# Mutating a nanobody against a colicin D immunity protein domain

The target is a colicin D immunity protein domain-containing protein, possibly a single domain of it.

Target sequence: MNQEKVKRILLGQIREYLDGEITKEEYEAMAEPFYSQYCHLIIETSFYKIFSETIPDCCIINVDEPGNEIEKERDFRKILTETYIRLKEVL

Starting nanobody, numbered sequentially like the target: DVQLQASGGGSVQAGGSLRLSCVASQNVDDFVILGWYRQVPGSQRERVALIQGDTTDYAGSVEGRFTISRDNAKNSIYLQMNNLKPEDSAVYYCRARLLDVYWGQGTQVTVSS

The predicted pose of the binder on its target:
């Protein structure tokens, strides 16, 4: 596992969710262990700064907040779409 | 250009076993996620099994009966299908994710009662 593979896998996991192939819950279950194990390989990169500012907090807030599930899913999807674009630019 | 070649389909009686293979044109460690999907005529393709690194996930209808695995030396993933049922009859496709998605050609599995 190297820095380039870690970035591509994190980006591809987001894309699987955005393409509708996996649910939000499946994305979180897949992505969290991977991120915890391998984030040390990317810690000095712009990719990490963008990812770590947004994705971990977004997952926690959206899951734990009470509210309309359709609106929460829409908000979660919007944030991941915007973050995906930023991550792809610095890949 | 990524190419996937699926094989190993055939006809078996209920309770039998088959092993599907999918050979990739590059190292399977390079992909984000690999998996197997299946389709019966008139229906959408459905997810059967996914593998990412050492993590696997299965559709509920096949859990405990099917096993996905990989062999990096052969650039391949496999689907071991045990205790096959007539409802498992379908065309099976392998799928791989890099930045884009790639599909293999289908391989027919037919399970008779």
């Amino acid at each position: 596992m190297n820095q380039e593979k870690v970035k591509r896998i994190l980006l591809g996991q987001i894309r699987e969710y955005l393409d509708g192939e996996i649910t939000k819950e499946e994305y979180e279950a897949m992505a969290e262990p991977f991120y915890s194990q391998y984030c040390h390989l990317i810690i000095e990169t712009s990719f990490y700064k963008i990812f770590s500012e947004t994705i971990p907090d977004c997952c926690i807030i959206n899951v734990d907040e009470p509210g309309n599930e359709i609106e929460k899913e829409r908000d979660f999807r919007k944030i991941l779409t915007e973050t995906y674009i930023r991550l792809k630019e610095v890949l | 250009d990524v190419q996937l070649q699926a094989s190993g389909g055939g006809s078996v009686q209920a309770g039998g076993s088959l092993r599907l293979s999918c050979v990739a044109s590059q190292n399977v460690d390079d992909f984000v996620i690999l998996g197997w999907y299946r389709q019966v005529p008139g229906s959408q393709r459905e997810r059967v099994a996914l593998i990412q690194g050492d993590t696997t996930d299965y559709a509920g209808s096949v859990e405990g009966r099917f096993t996905i695995s990989r062999d990096n030396a052969k650039n391949s993933i496999y689907l071991q299908m045990n205790n096959l049922k007539p409802e498992d009859s379908a065309v099976y496709y392998c799928r791989a994710r890099l930045l884009d998605v790639y599909w293999g050609q289908g391989t027919q599995v037919t399970v008779s009662s």

All structures and binding outcomes here come from computer modeling, so each is a prediction rather than a measurement.

1. With R95Y in the nanobody's CDR3, predicted binding weakens sharply. In the parent, the best design so far, Arg95 forms a salt bridge with target Glu16 and rests against target Glu21. Tyrosine offers no positive charge to these acidic residues, which may explain why the variant cannot be placed reliably on the target.

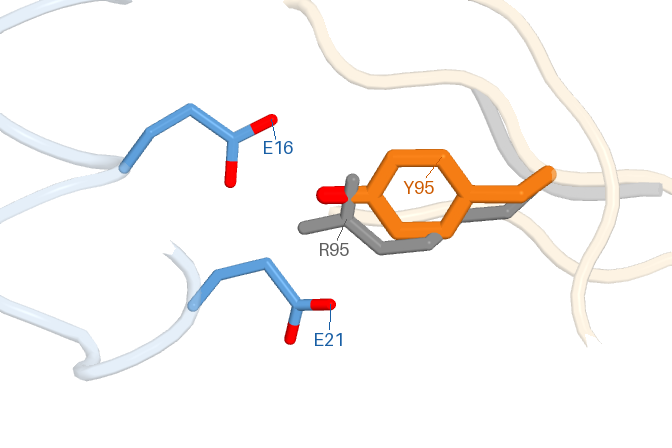
R95Y laid onto the parent's pose near Glu16 and Glu21, with the old side chain gray, the new one orange and target residues blue. Here and below, any dashes link polar atoms that lie close in one sampled model; the text goes by what most predictions agree on, which may be fewer bonds.

2. R95Q, at the same CDR3 position, strongly disfavors binding in the model. Glutamine is polar and flexible, but it is shorter than arginine and cannot form a salt bridge with target Glu16. The variant's binding mode is uncertain.

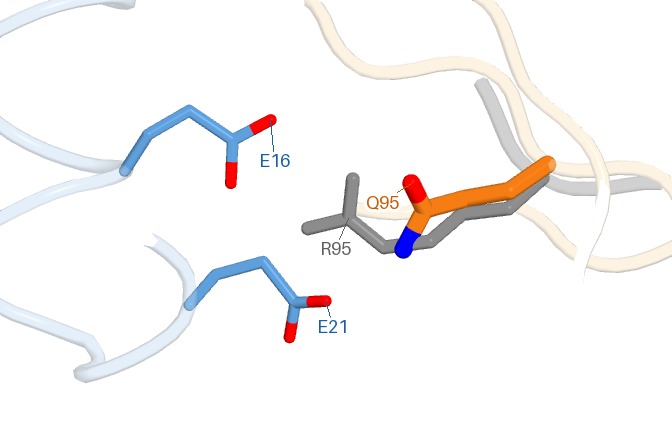
R95Q laid onto the parent's pose, with target Glu16 and Glu21.

3. The binder is altered by R97Y in CDR3, and its predicted grip loosens greatly. Arg97 makes salt bridges with target Glu16 and Asp19, while lying against the like-charged target Arg15. Tyrosine would remove that repulsion, but the bridges appear to matter more. No dependable pose emerges.

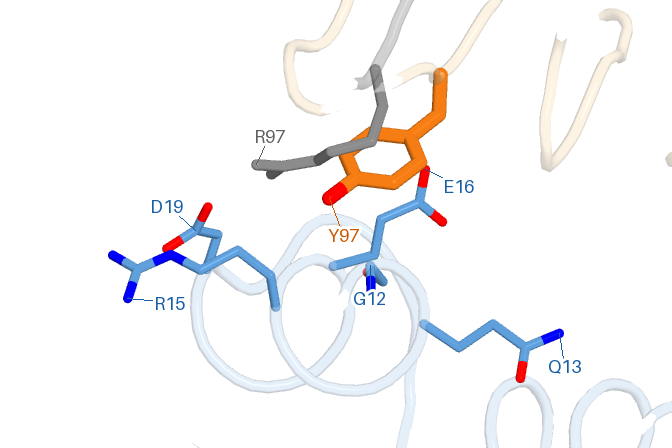
R97Y with target Gly12, Gln13, Arg15, Glu16 and Asp19.

4. With Q52N in CDR2, predicted binding holds about steady. Gln52 touches target Met30, and the shorter asparagine keeps both that contact and the neutral amide. With no clear gain, the parent retains Gln52.

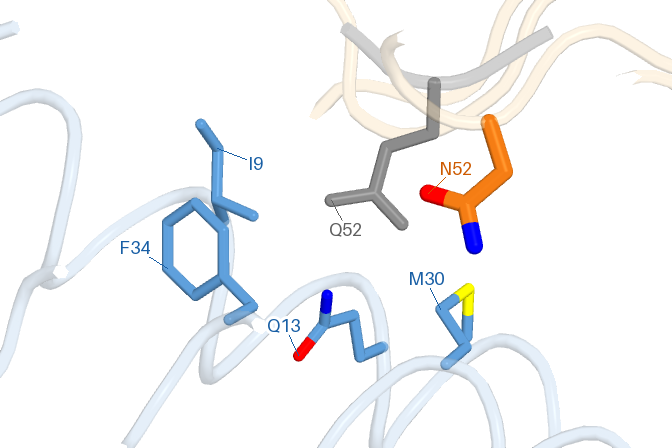
Q52N with target Ile9, Gln13, Met30 and Phe34.

5. I33D in CDR1 is predicted to disfavor binding heavily. Ile33 sits against target Glu16 and Met30. Aspartate would bring a negative charge beside the glutamate and the nonpolar methionine, a likely reason the model finds no convincing arrangement for the complex.

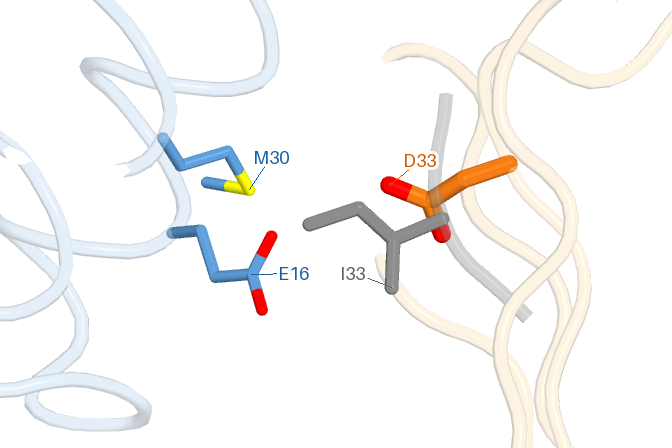
I33D with target Glu16 and Met30.

6. The binder receives Q52E, and its modeled grip loosens. Glutamate is nearly the same shape as glutamine, but charged, and the variant's pose is uncertain. Since asparagine is tolerated, the probable cause is the negative charge at a position that touches nonpolar target Met30.

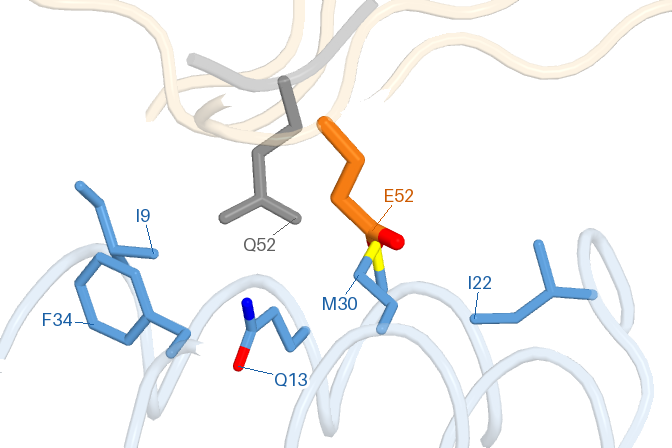
Q52E laid onto the parent's pose, with target Ile9, Gln13, Ile22, Met30 and Phe34.

7. With R95T, computed binding falls steeply. Threonine is short, branched and neutral, so it probably lacks both the reach and the charge with which Arg95 engages target Glu16 and Glu21. Its own contacts cannot be assigned reliably.

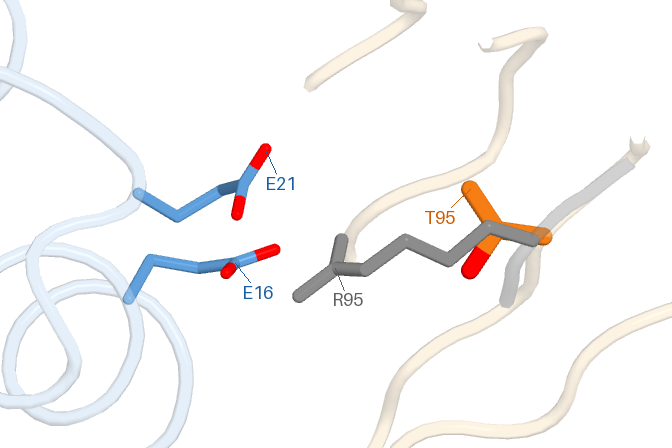
R95T laid onto the parent's pose, with target Glu16 and Glu21.

8. R95M strongly disfavors predicted binding. Methionine resembles the long, flexible stem of arginine without its charged tip, and it yields no trustworthy pose. This suggests that filling the space beside target Glu21 is not enough without the salt bridge to target Glu16.

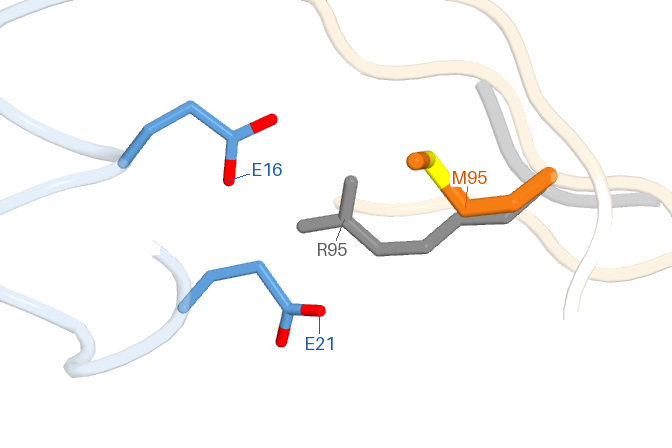
R95M laid onto the parent's pose, with target Glu16 and Glu21.

9. The binder is altered by I33S in CDR1, which tightens its predicted grip. Where isoleucine only leaned against target Glu16 and Met30, serine gives up the Met30 contact and hydrogen-bonds to Glu16. Binder Arg47, in the framework, also gains a salt bridge with target Glu21. A neutral hydroxyl seems to suit the glutamate better than either a hydrocarbon or the like charge of aspartate. This variant becomes the parent.

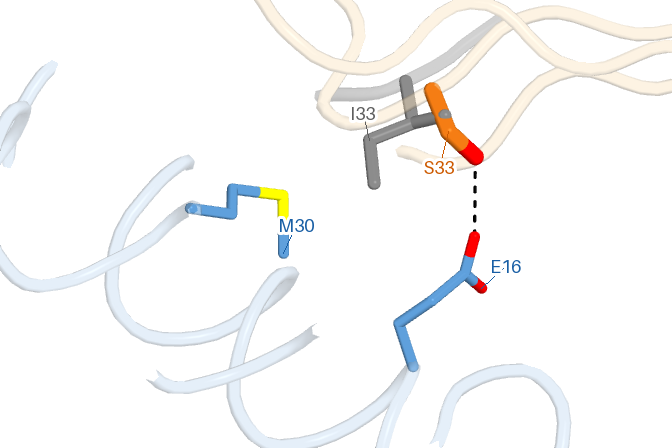
I33S with target Glu16 and Met30.

10. With R97H added to the Ser33 parent, binding is expected to weaken greatly. Histidine is shorter than arginine and mostly uncharged at neutral pH, so it is unlikely to bridge target Glu16 and Asp19. As with tyrosine here, the model cannot settle on a pose.

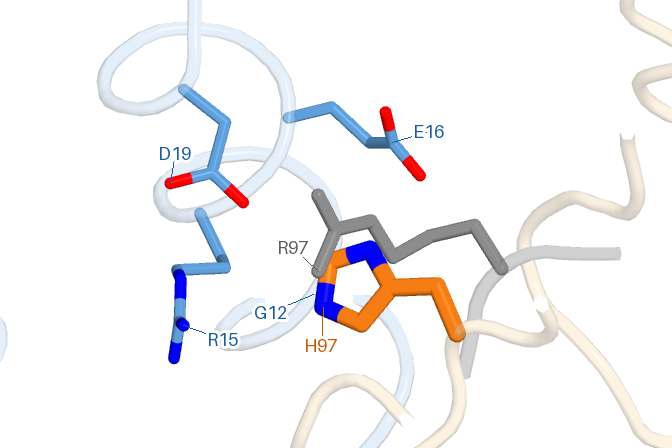
R97H with target Gly12, Arg15, Glu16 and Asp19.

11. L99F in CDR3 strongly disfavors binding in the prediction. Leu99 contacts target Leu11, and the larger phenylalanine reaches target Arg8 and Leu91 as well. However, the salt bridge between binder Arg47 and target Glu21 disappears. The ring may disturb how the nanobody sits, so additional contacts need not mean a better fit.

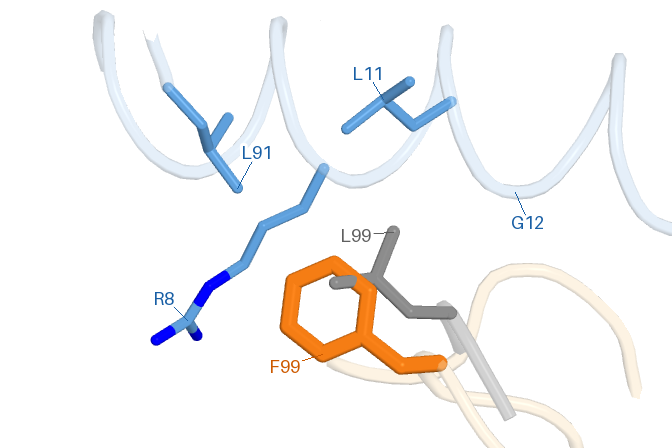
L99F with target Arg8, Leu11, Gly12 and Leu91.

12. The binder takes on V32I in CDR1, and its computed grip becomes much looser. In the parent, Val32 nestles against target Ile9, Gly12, Gln13 and Met30. Isoleucine keeps all but Met30. That small change hardly explains so large a drop, although the helix surface around Gly12 may leave little room for an extra carbon.

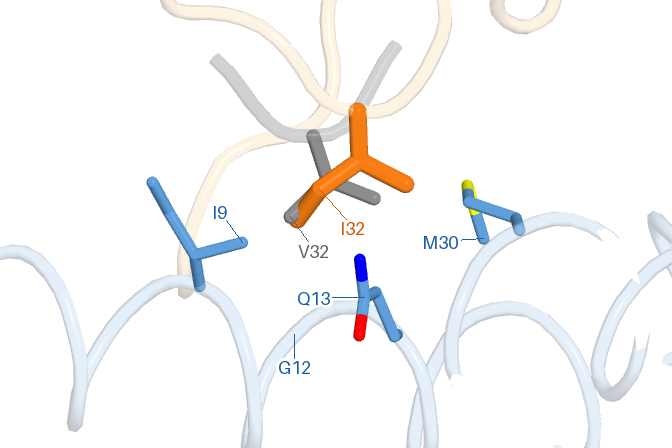
V32I with target Ile9, Gly12, Gln13 and Met30.

13. With R95F, predicted binding drops sharply and the pose becomes unreliable. Phenylalanine replaces the salt bridge to target Glu16 with a nonpolar ring beside that residue and Glu21. Like tyrosine, it apparently cannot make up for lost charge with bulk.

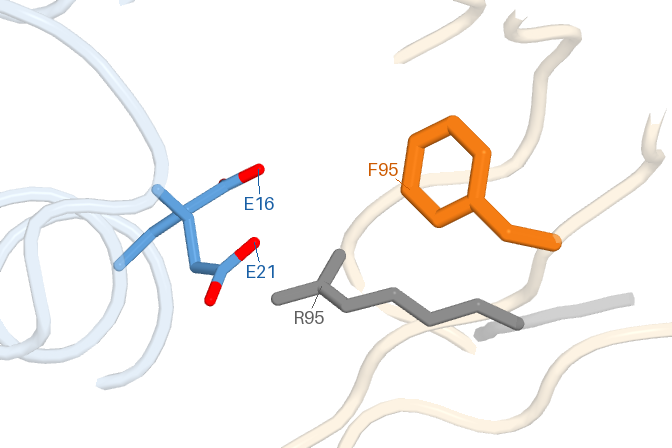
R95F with target Glu16 and Glu21.

14. L99K is predicted to disfavor binding severely, leaving no credible model of the complex. Lysine puts a positive charge where leucine meets nonpolar target Leu11. Target Arg8 is also nearby, so repulsion may add to the mismatch.

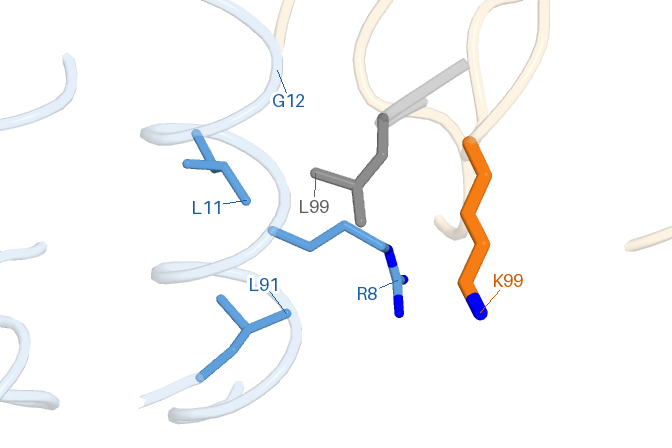
L99K with target Arg8, Leu11, Gly12 and Leu91.

15. The binder is altered by L99P, and its predicted grip stays much as it was. Proline keeps the contact with target Leu11 and adds Arg8. Elsewhere, binder Asp30, Arg97 and Leu98 gain close contacts with target Lys5, Gly12 and Arg8, respectively, without a net benefit. Position 99 seems to accept a nonpolar side chain of modest size. The parent keeps Leu99.

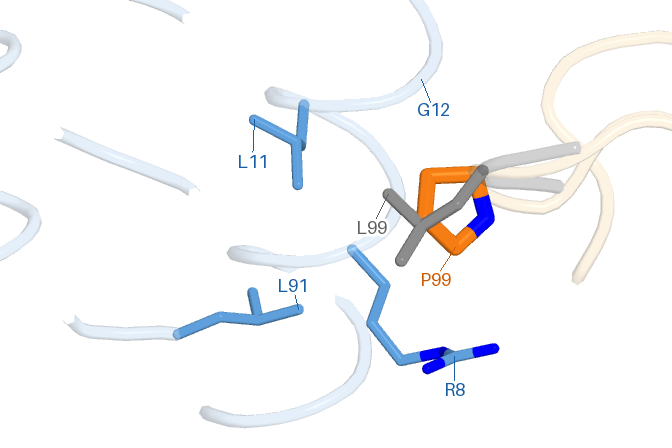
L99P with target Arg8, Leu11, Gly12 and Leu91.

16. With R95E, modeled binding weakens drastically, and the variant has no well-defined pose. The mutation reverses the charge facing target Glu16 and Glu21, presumably turning attraction into repulsion. Neutral replacements also fare badly, so losing arginine may be damaging enough on its own.

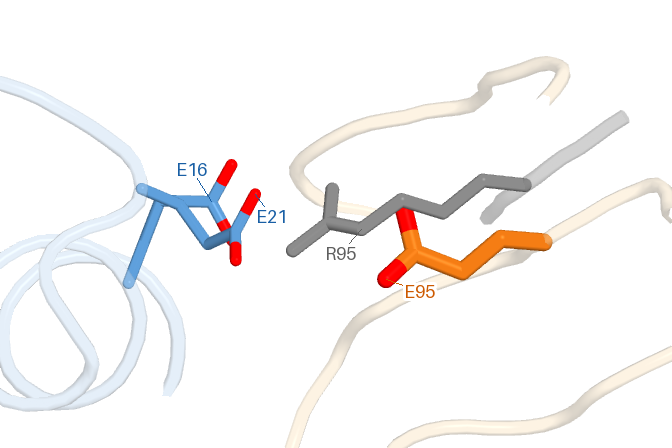
R95E with target Glu16 and Glu21.

17. D57F in CDR2 strongly favors predicted binding. Asp57 holds a negative charge close to target Glu26, whereas phenylalanine lies against Glu26, Ala29 and Met30 on a target helix. The pose shifts: binder Val32 leaves target Ile9, binder Arg97 no longer presses on target Arg15, and binder Arg47 loses its salt bridge with target Glu21. Relieving the repulsion and covering a largely nonpolar patch probably outweigh these losses. This variant, carrying I33S and D57F, becomes the parent.

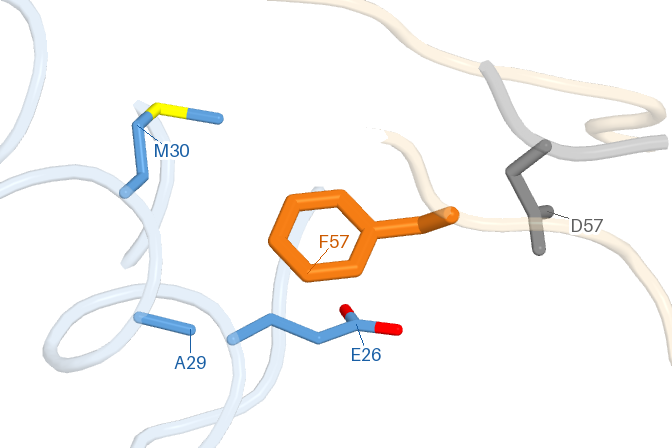
D57F with target Glu26, Ala29 and Met30.

18. The binder is altered by F57H, and its predicted grip loosens greatly. The smaller, more polar ring touches target Glu26 but loses Ala29 and Met30. Binder Val32 regains target Ile9 and Met30, and binder Arg97 again meets target Arg15, without compensating. Histidine also lacks a negative charge, so phenylalanine's advantage over it probably comes from nonpolar packing. Phe57 stays.

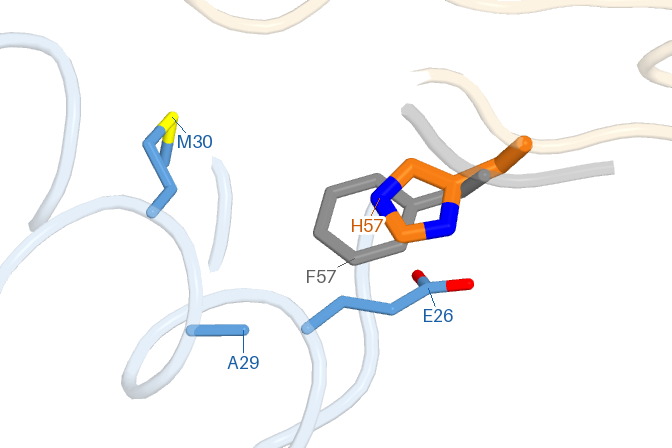
F57H with target Glu26, Ala29 and Met30.

The best design overall is variant 17, with I33S and D57F. It is predicted to bind far better than the starting nanobody, and its interface is modeled with confidence.

Final sequence: DVQLQASGGGSVQAGGSLRLSCVASQNVDDFVSLGWYRQVPGSQRERVALIQGDTTFYAGSVEGRFTISRDNAKNSIYLQMNNLKPEDSAVYYCRARLLDVYWGQGTQVTVSS

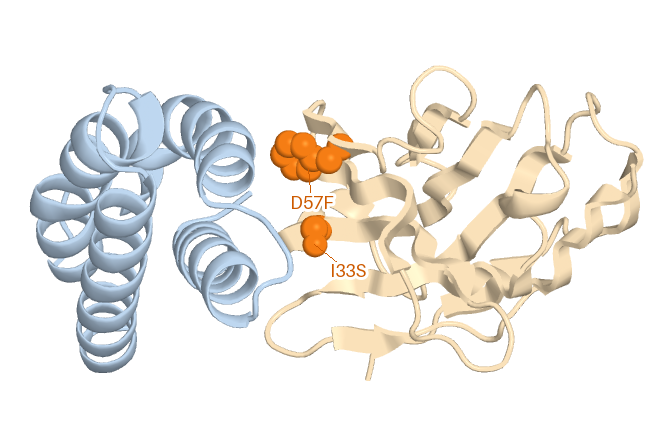
The whole final complex, with the target pale blue, the binder pale orange and the mutated side chains Ser33 and Phe57 as orange spheres.

For this target, the predictions favor positive charges and hydrogen-bond donors facing the acidic residues. Binder Arg95 bridges to target Glu16, and binder Arg97 to Glu16 and Asp19; every replacement tried at either position is far worse. A small, neutral donor at binder position 33 gives Glu16 a further partner. Binder Tyr37 and Arg47 hydrogen-bond to the target's loop residue Glu21, while binder Arg47 and Asp30 pair with target Glu26 and Lys5, respectively. These supporting positions remain untested by mutation.

Beside this polar network, the predictions favor a hydrophobic ring at binder position 57 to cover target Glu26, Ala29 and Met30, and a neutral amide at 52 against Met30. Valine is preferred at 32, against target Gly12 and Gln13, and either leucine or proline serves at 99. The changes to avoid are loss of either CDR3 arginine, negative charge at 33, 52 or 57, histidine in place of Phe57, extra bulk at 32 or 99, and lysine at 99.